Target, the probable flagellum biosynthesis repressor FlbT from Alphaproteobacteria: MKSTLRISLKAGERIFINGAVLRVDRKVALEFLNDVTFLLENHVLQPEGATTPLRQLYFIAQMILINPEGKDHSTAMFRKSITMLLTCFKNEEILAELKRIDALVSTGRAFDALKAIRGLYAIEDNILNNQELPPTMVEQIRREIAPWR

Starting design, a 66-residue minibinder: MSKEEKEFYLWIAFFFSSIPYLKEFSKEERDFFIEGFVKANVEKFKKEFGLTEEEAIEFFKKKVER

Folding the sequences together gives this model.
Amino acid sequence: MKSTLRISLKAGERIFINGAVLRVDRKVALEFLNDVTFLLENHVLQPEGATTPLRQLYFIAQMILINPEGKDHSTAMFRKSITMLLTCFKNEEILAELKRIDALVSTGRAFDALKAIRGLYAIEDNILNNQELPPTMVEQIRREIAPWR
Amino acid sequence: MSKEEKEFYLWIAFFFSSIPYLKEFSKEERDFFIEGFVKANVEKFKKEFGLTEEEAIEFFKKKVER
């Protein structure tokens, strides 16, 4: 007998299963008796967490799974976003993985693409921690935005 | 500057560098990207610039359309 997967959902929590969206009105336990593609709400990146380029990519990619009616639109936006990031990153491991991620999405494997994006977070964090932010760049950004305060 | 403030300014700089590519998106796709970018940083836009979510969204939409 294969090991079954059991999960718990809290009241009001959602789960995305094979394009279906379910919401529970109280705490429930689910047992999957076979392999199922799903996304738990607690694995959903909230808008507040999409604060880096790869987290933004994750946020776009998860729309492919969350919004099945808009899947073609979300996939197209994801493909355009990947193209943009391939020109913006210099790190060879990120570039190679972005190409693999793009292939995963284009073959309908968005869940696997989400996992691959998460696998890049540590590399992205190291890049950002080591990135210098010149005071002149901060001043330019503030000047560009300040008239709208 | 805090780590969070540094990440915020780097993210804005990334957005500005992305504008040529965003012009190749449809209007709906650009709006989605801009709204996501702003929504991720609402409290920082208010703290650093005194902007509401709507004001920040409008600013970046105009920036891309120029």

The site is a largely helical surface of FlbT. One side includes P47 to Q56 and M77 to F89, and the other runs from L128 to R149. The binder meets it with three helices. All structures and binding outcomes here are computed, and none is measured. Each step mutates the template, the best design so far, and is compared with it. Mutations carry forward only where stated.

## Step 1: Y9V

The Y9V variant's predicted binding falls far below the template's. Binder Y9, in helix 1, lies against target L133, V138, I141 and R142 and hydrogen-bonds to R142. With valine, no reliable complex emerges. The small side chain probably cannot span this hydrophobic patch, and it has no hydroxyl to offer the arginine.

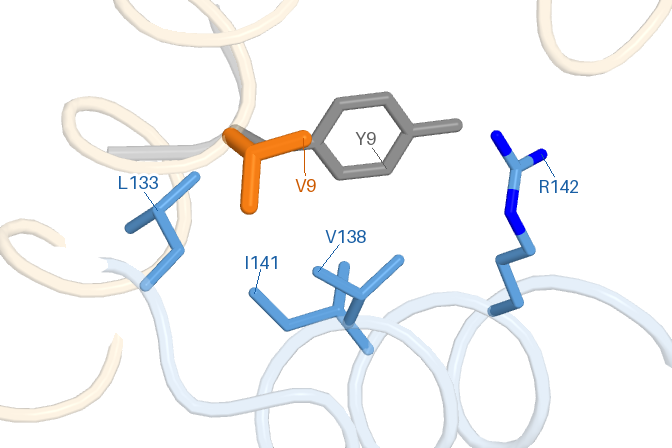
Y9V beside target L133, V138, I141 and R142, with the old side chain gray, the new one orange and target residues blue. Dashes in these pictures mark polar contacts in a single prediction; some don't hold up in repeat predictions, and the text doesn't count them.

## Step 2: F14S, Y21F, F49I, L51K

With these mutations, the binder is predicted to bind much more loosely, and its placement becomes uncertain. In the template, F14 rests on target P53, L85 and C88, Y21 hydrogen-bonds to T87, F49 covers R142 and I145, and L51 meets W148. The set removes hydrophobic bulk and a hydroxyl and introduces a charge, so several causes are plausible.

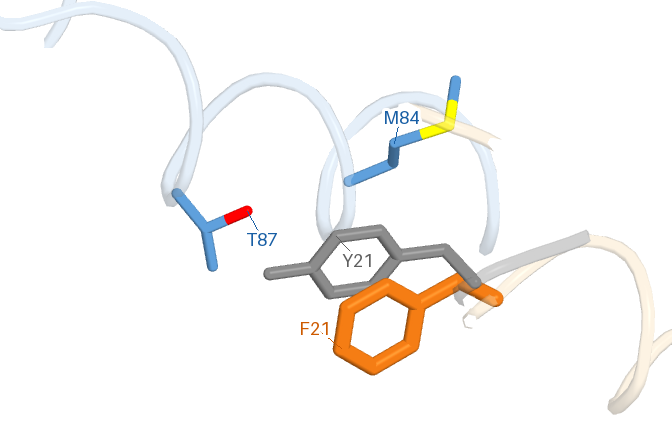
Y21F near target M84 and T87, with the variant overlaid on the template's pose.

## Step 3: L10M, E24I, E48D, E55M

Modelled binding under this set is impaired. Binder M10 keeps the leucine's contacts with target L128, Q131 and L133, while I24 gains K80 and T83 and M55 gains R149. However, the shorter D48 loses the salt bridge to target R142, and binder I12 leaves I145. These losses may outweigh the new packing, although no mutation is isolated.

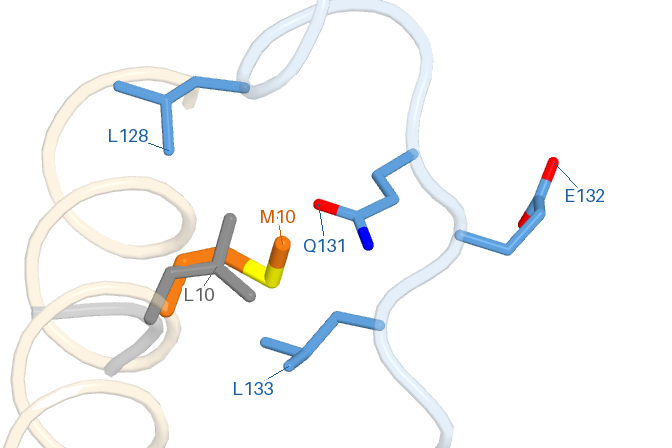
L10M beside target L128, Q131, E132 and L133.

## Step 4: K39W

The K39W variant's computed binding parallels the template's, and the mutation is not kept. Binder K39, in helix 2, leans on target P47, whereas tryptophan only grazes P47 and E48. The salt bridge from binder E48 to target R142 also disappears, which suggests that its loss alone does not explain step 3.

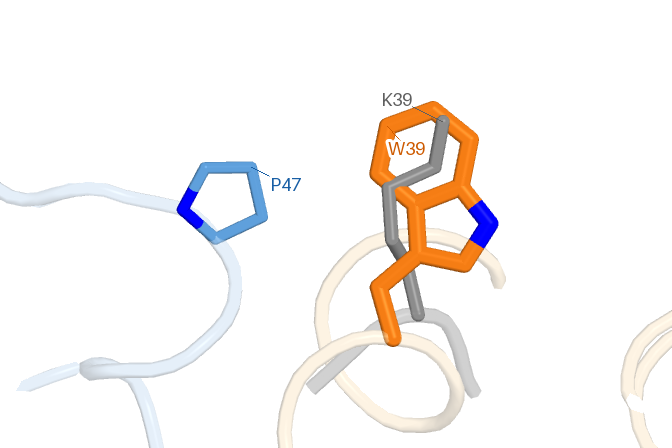
K39W next to target P47.

## Step 5: L51I

With L51I in place, the binder is expected to hold the target more loosely. From the loop between helices 2 and 3, leucine packs against target W148. Isoleucine loses that contact and only brushes I145. The two are equally large and similarly hydrophobic, so branching closer to the backbone probably spoils the fit.

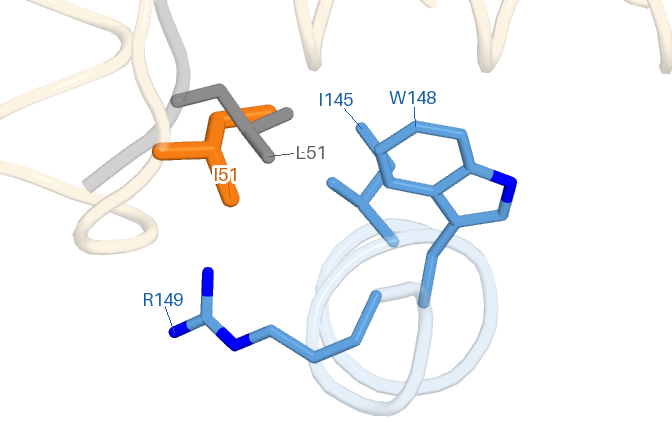
L51I near target I145, W148 and R149.

## Step 6: W11Q

Predicted binding under W11Q is improved, and this variant becomes the template. Binder W11, in helix 1, lies on target T51, T52, P53 and Q56, while glutamine meets L128 instead. Elsewhere, binder A13 gains target M137, F14 gains F89 and L22 gains M84, although K6 loses its bond to N129 and E29 its packing on K80. Removing the bulky ring may let helix 1 settle more closely.

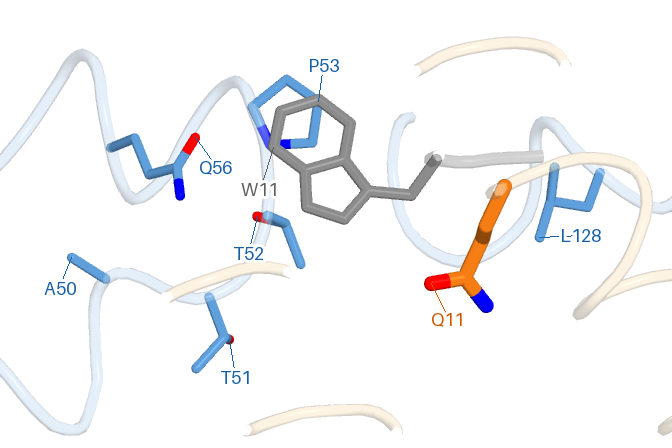
W11Q among target T51, T52, P53, Q56 and L128.

## Step 7: S17K, Y21S, F25W, F49L

This variant outperforms the template in predicted binding and replaces it. Binder K17 hydrogen-bonds to the backbone of target C88, which serine scarcely reached. W25, in the loop after helix 1, adds S81 to the phenylalanine's contacts with M77, K80 and M84. The smaller S21 keeps M84 but gives up T87, and L49 keeps I145 but gives up R142 and R149.

Binder K3 and K6 also gain hydrogen bonds around target L128 and N129. The lysine's reach and the tryptophan's broader ring are plausible contributors, but the credit belongs to the whole set.

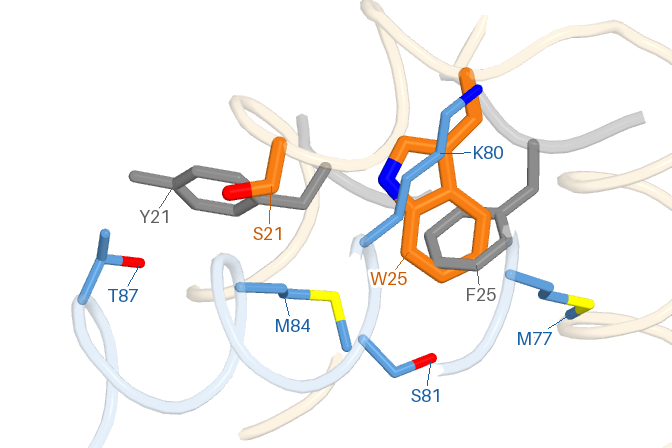
F25W and Y21S against target M77, K80, S81, M84 and T87.

## Step 8: F59R

Once F59R is introduced, the binder is predicted to bind far more weakly, with no dependable pose. Binder F59, in helix 3, sits against target E144, I145 and W148. Arginine could in principle pair with E144, but it is probably a poor substitute for a ring against the isoleucine and tryptophan.

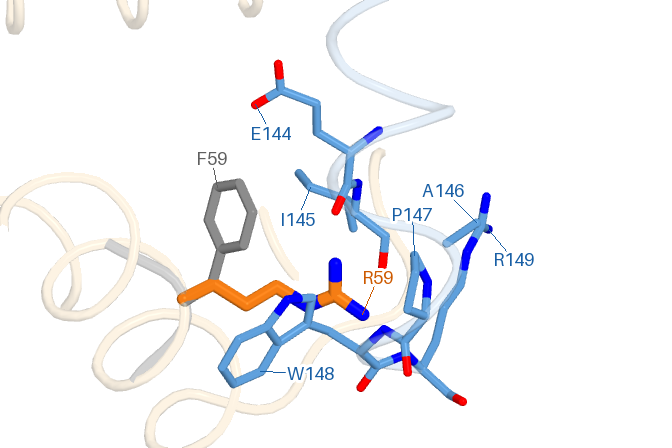
F59R near target E144, I145 and W148, with the variant overlaid on the template's pose.

## Step 9: Y9N, L10I, L49E, K62S

Computed binding under these mutations is severely impaired. Binder N9 retains only target L133, I10 retains only L128, and S62 loses the lysine's hold on W148. E49 stays on I145 and forms a salt bridge with R142, which evidently does not compensate. Thinner packing around L133, V138 and I141 is a likely cause, consistent with step 1.

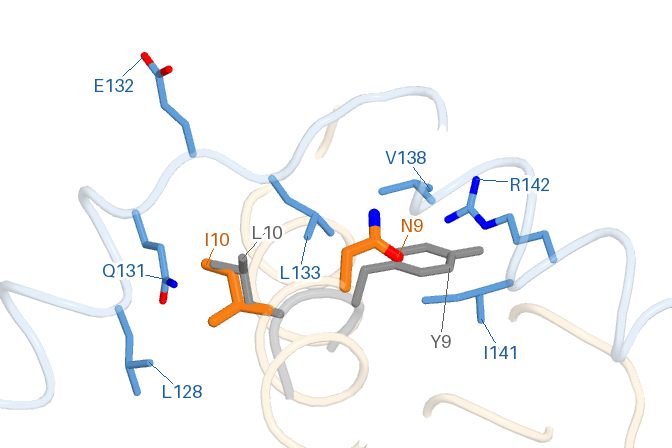
L10I and Y9N beside target L128, Q131, L133, V138, I141 and R142.

## Step 10: A40L

The A40L variant underperforms the template by a wide margin in predicted binding. Binder A40, in helix 2, fits against target A50 and T51, and with leucine the complex cannot be placed reliably. There is probably room here for little more than a methyl group.

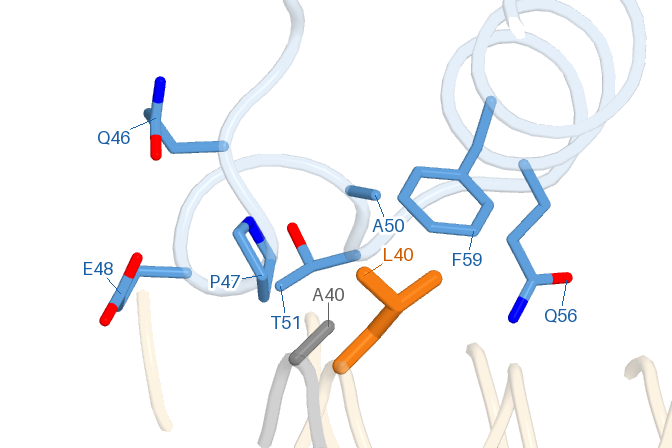
A40L among target P47, A50, T51 and Q56.

## Step 11: Y9I, Q11M, F14R, K63S

Carrying these mutations, the binder is expected to bind much less tightly, and it shifts on the target. I9 keeps target V138 and I141 but loses L133 and R142, and M11 makes no stable contact. R14 leaves the hydrophobic patch of P53, L85, C88 and F89. S63 loses the salt bridge to E144, which binder R66 picks up. Losing both aromatic rings plausibly unseats helix 1, though their effects are not separated from the others.

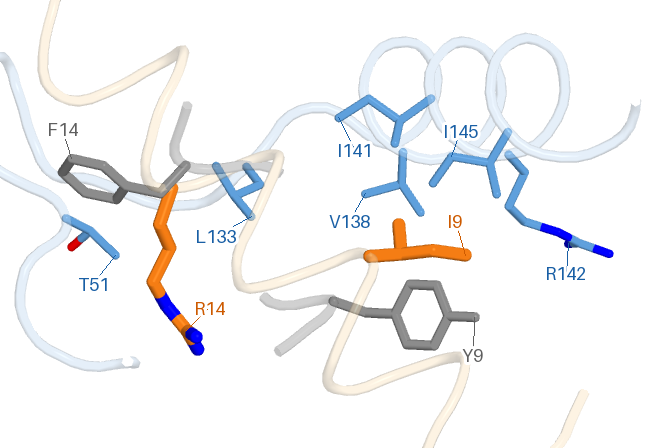
Y9I and F14R near target T51, L133, V138, I141 and R142, with the template overlaid on the new pose.

## Step 12: Y9F, L22W, F32L, L51I

Modelled binding under this set is greatly impaired, and no credible pose remains. Y9F removes the hydroxyl available to target R142, L22W adds bulk at M84, and F32L shrinks the side chain on M77. L51I already lowered predicted binding alone in step 5. The result therefore cannot show whether the tyrosine's hydroxyl itself is needed.

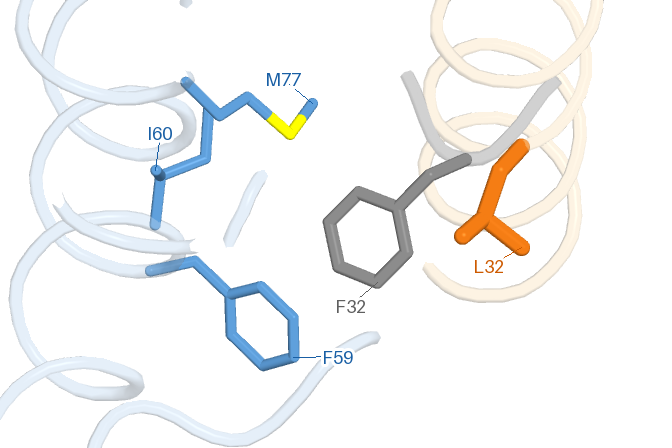
F32L near target F59, I60 and M77, with the variant overlaid on the template's pose.

## Step 13: L49I

The L49I variant's predicted binding trails the template's. At the end of binder helix 2, isoleucine keeps the leucine's contact with target I145 and adds a backbone hydrogen bond to R149. These contacts do not explain the decline, although isoleucine's branching may suit the helix less well.

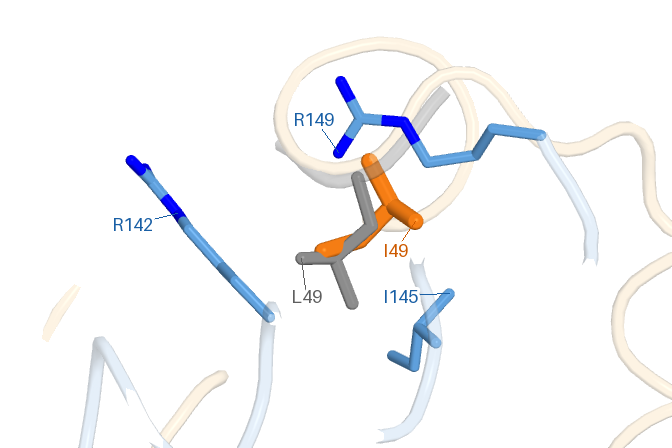
L49I beside target R142, I145 and R149.

## Step 14: F32K, K39I, N41L, E55Q

With this set in place, the binder is predicted to bind far more loosely and has no well-defined position. In the template, F32 packs against target M77, while K39, N41 and E55 have little or no target contact. Putting a charge in place of the ring is thus the leading suspect, though the other mutations could disturb the binder's fold.

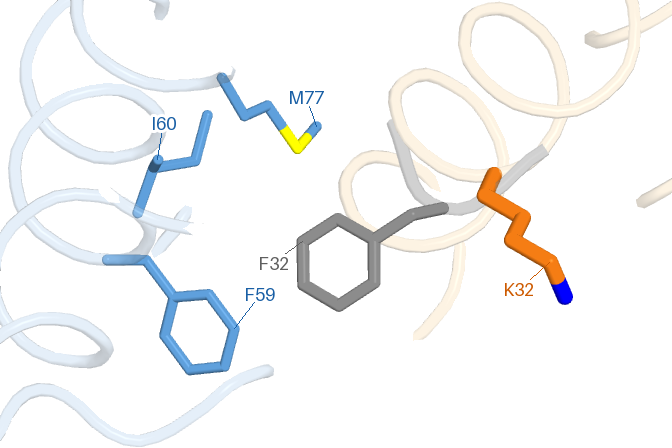
F32K near target F59, I60 and M77, with the variant overlaid on the template's pose.

## Step 15: K6S

Expected binding under K6S is impaired. From helix 1, binder K6 hydrogen-bonds to the backbone of target L128, N129 and Q131 and rests on L133. Serine only skims L133. It appears too short to replace a lysine whose amino group reaches the carbonyls where the target's helix ends.

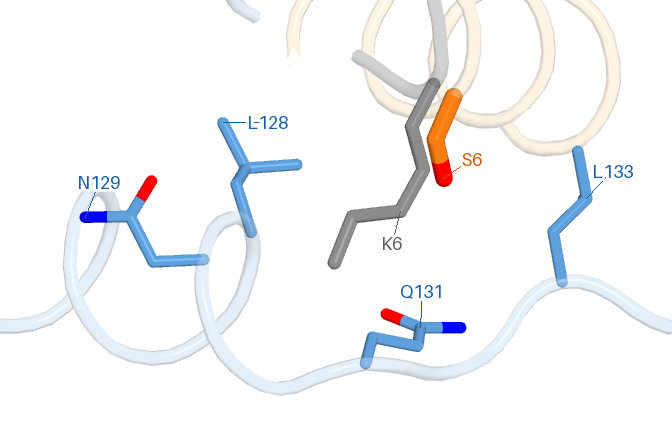
K6S beside target L128, N129, Q131 and L133.

## Step 16: K3R

The K3R variant underperforms the template in computed binding. Near the start of helix 1, arginine keeps the lysine's hydrogen bond to target N129 and adds a salt bridge to D125, but binder L10 loses L128. An exposed ion pair may be worth less than that hydrophobic contact.

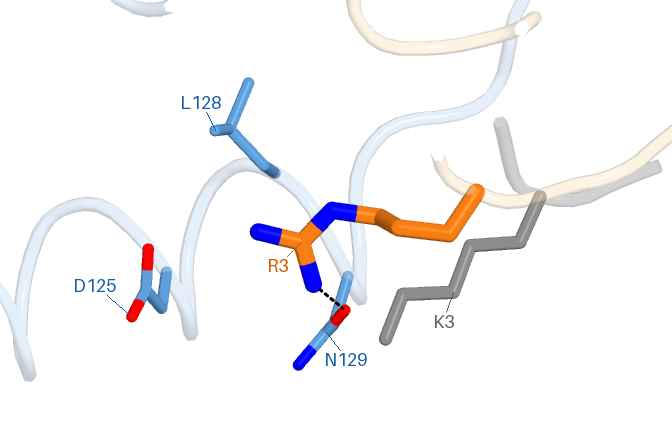
K3R near target D125, L128 and N129.

## Step 17: Y9A, Q11N, L49F, L51F

Once these mutations are made, the binder is modelled as binding much more weakly. A9 retains only target L133, and binder K6 loses its bond to L128. N11 gains a hydrogen bond to the backbone of T51, while F49 and F51 preserve the leucines' contacts. The missing tyrosine is the likeliest cause, in line with step 1.

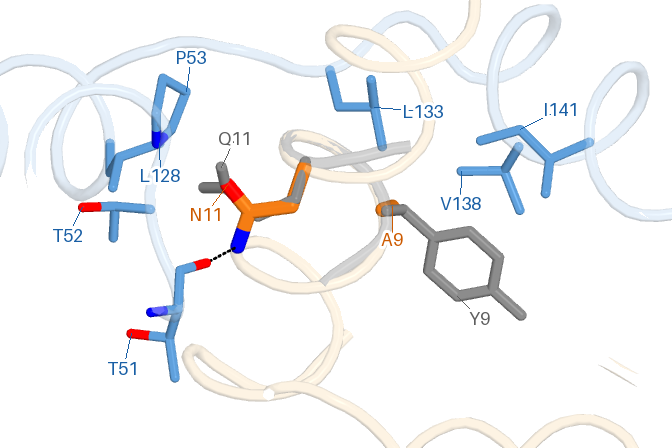
Y9A and Q11N among target T51, T52, P53, L128, L133, V138 and I141.

## Step 18: M1W

Predicted binding under M1W is impaired. At the binder's N terminus, methionine touches target L133, and tryptophan extends this contact to P135 and V138. The added packing leaves the decline unexplained.

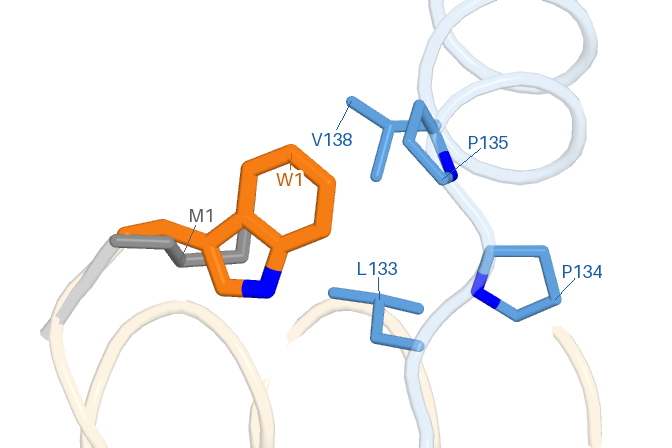
M1W beside target L133, P134, P135 and V138.

## The final design and what the target favors

The best design is the template from step 7. It carries W11Q, S17K, Y21S, F25W and F49L, and its predicted binding is far better than the starting design's, with a confidently modelled interface.

Final sequence: MSKEEKEFYLQIAFFFKSIPSLKEWSKEERDFFIEGFVKANVEKFKKELGLTEEEAIEFFKKKVER

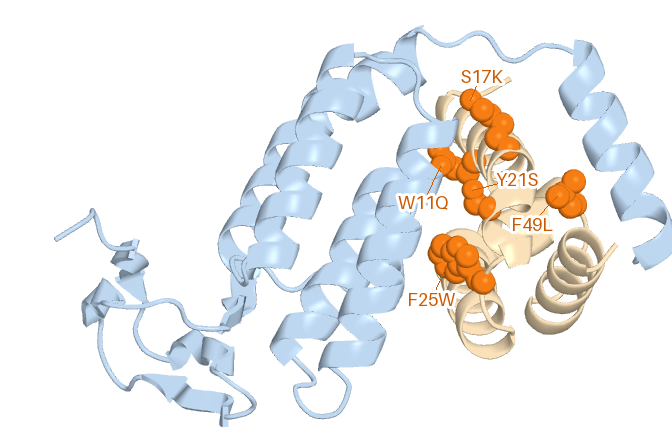
The whole final complex, with the target pale blue, the binder pale orange and side chains that differ from the start shown as orange spheres.

The predictions favor a binder with tyrosine at position 9, covering target L133, V138 and I141 and bonding to R142, and lysine at 6, reaching the backbone from L128 to Q131. Against target I145 and W148, they favor phenylalanine at binder position 59, with leucine over isoleucine at 49 and 51. Position 40 fares best small against target A50 and T51, and glutamine is preferred to tryptophan at 11.

The evidence is less direct for residues changed only in groups. It points to aromatic rings at binder positions 14, 25 and 32, along the target surface from M77 to F89, and to a lysine at 17 that reaches the backbone of target C88.

The predictions argue against shrinking Y9 or K6, enlarging A40, or putting a charge in place of an interface ring. Extra contacts at the edge, as with M1W and K3R, are no guarantee of tighter predicted binding.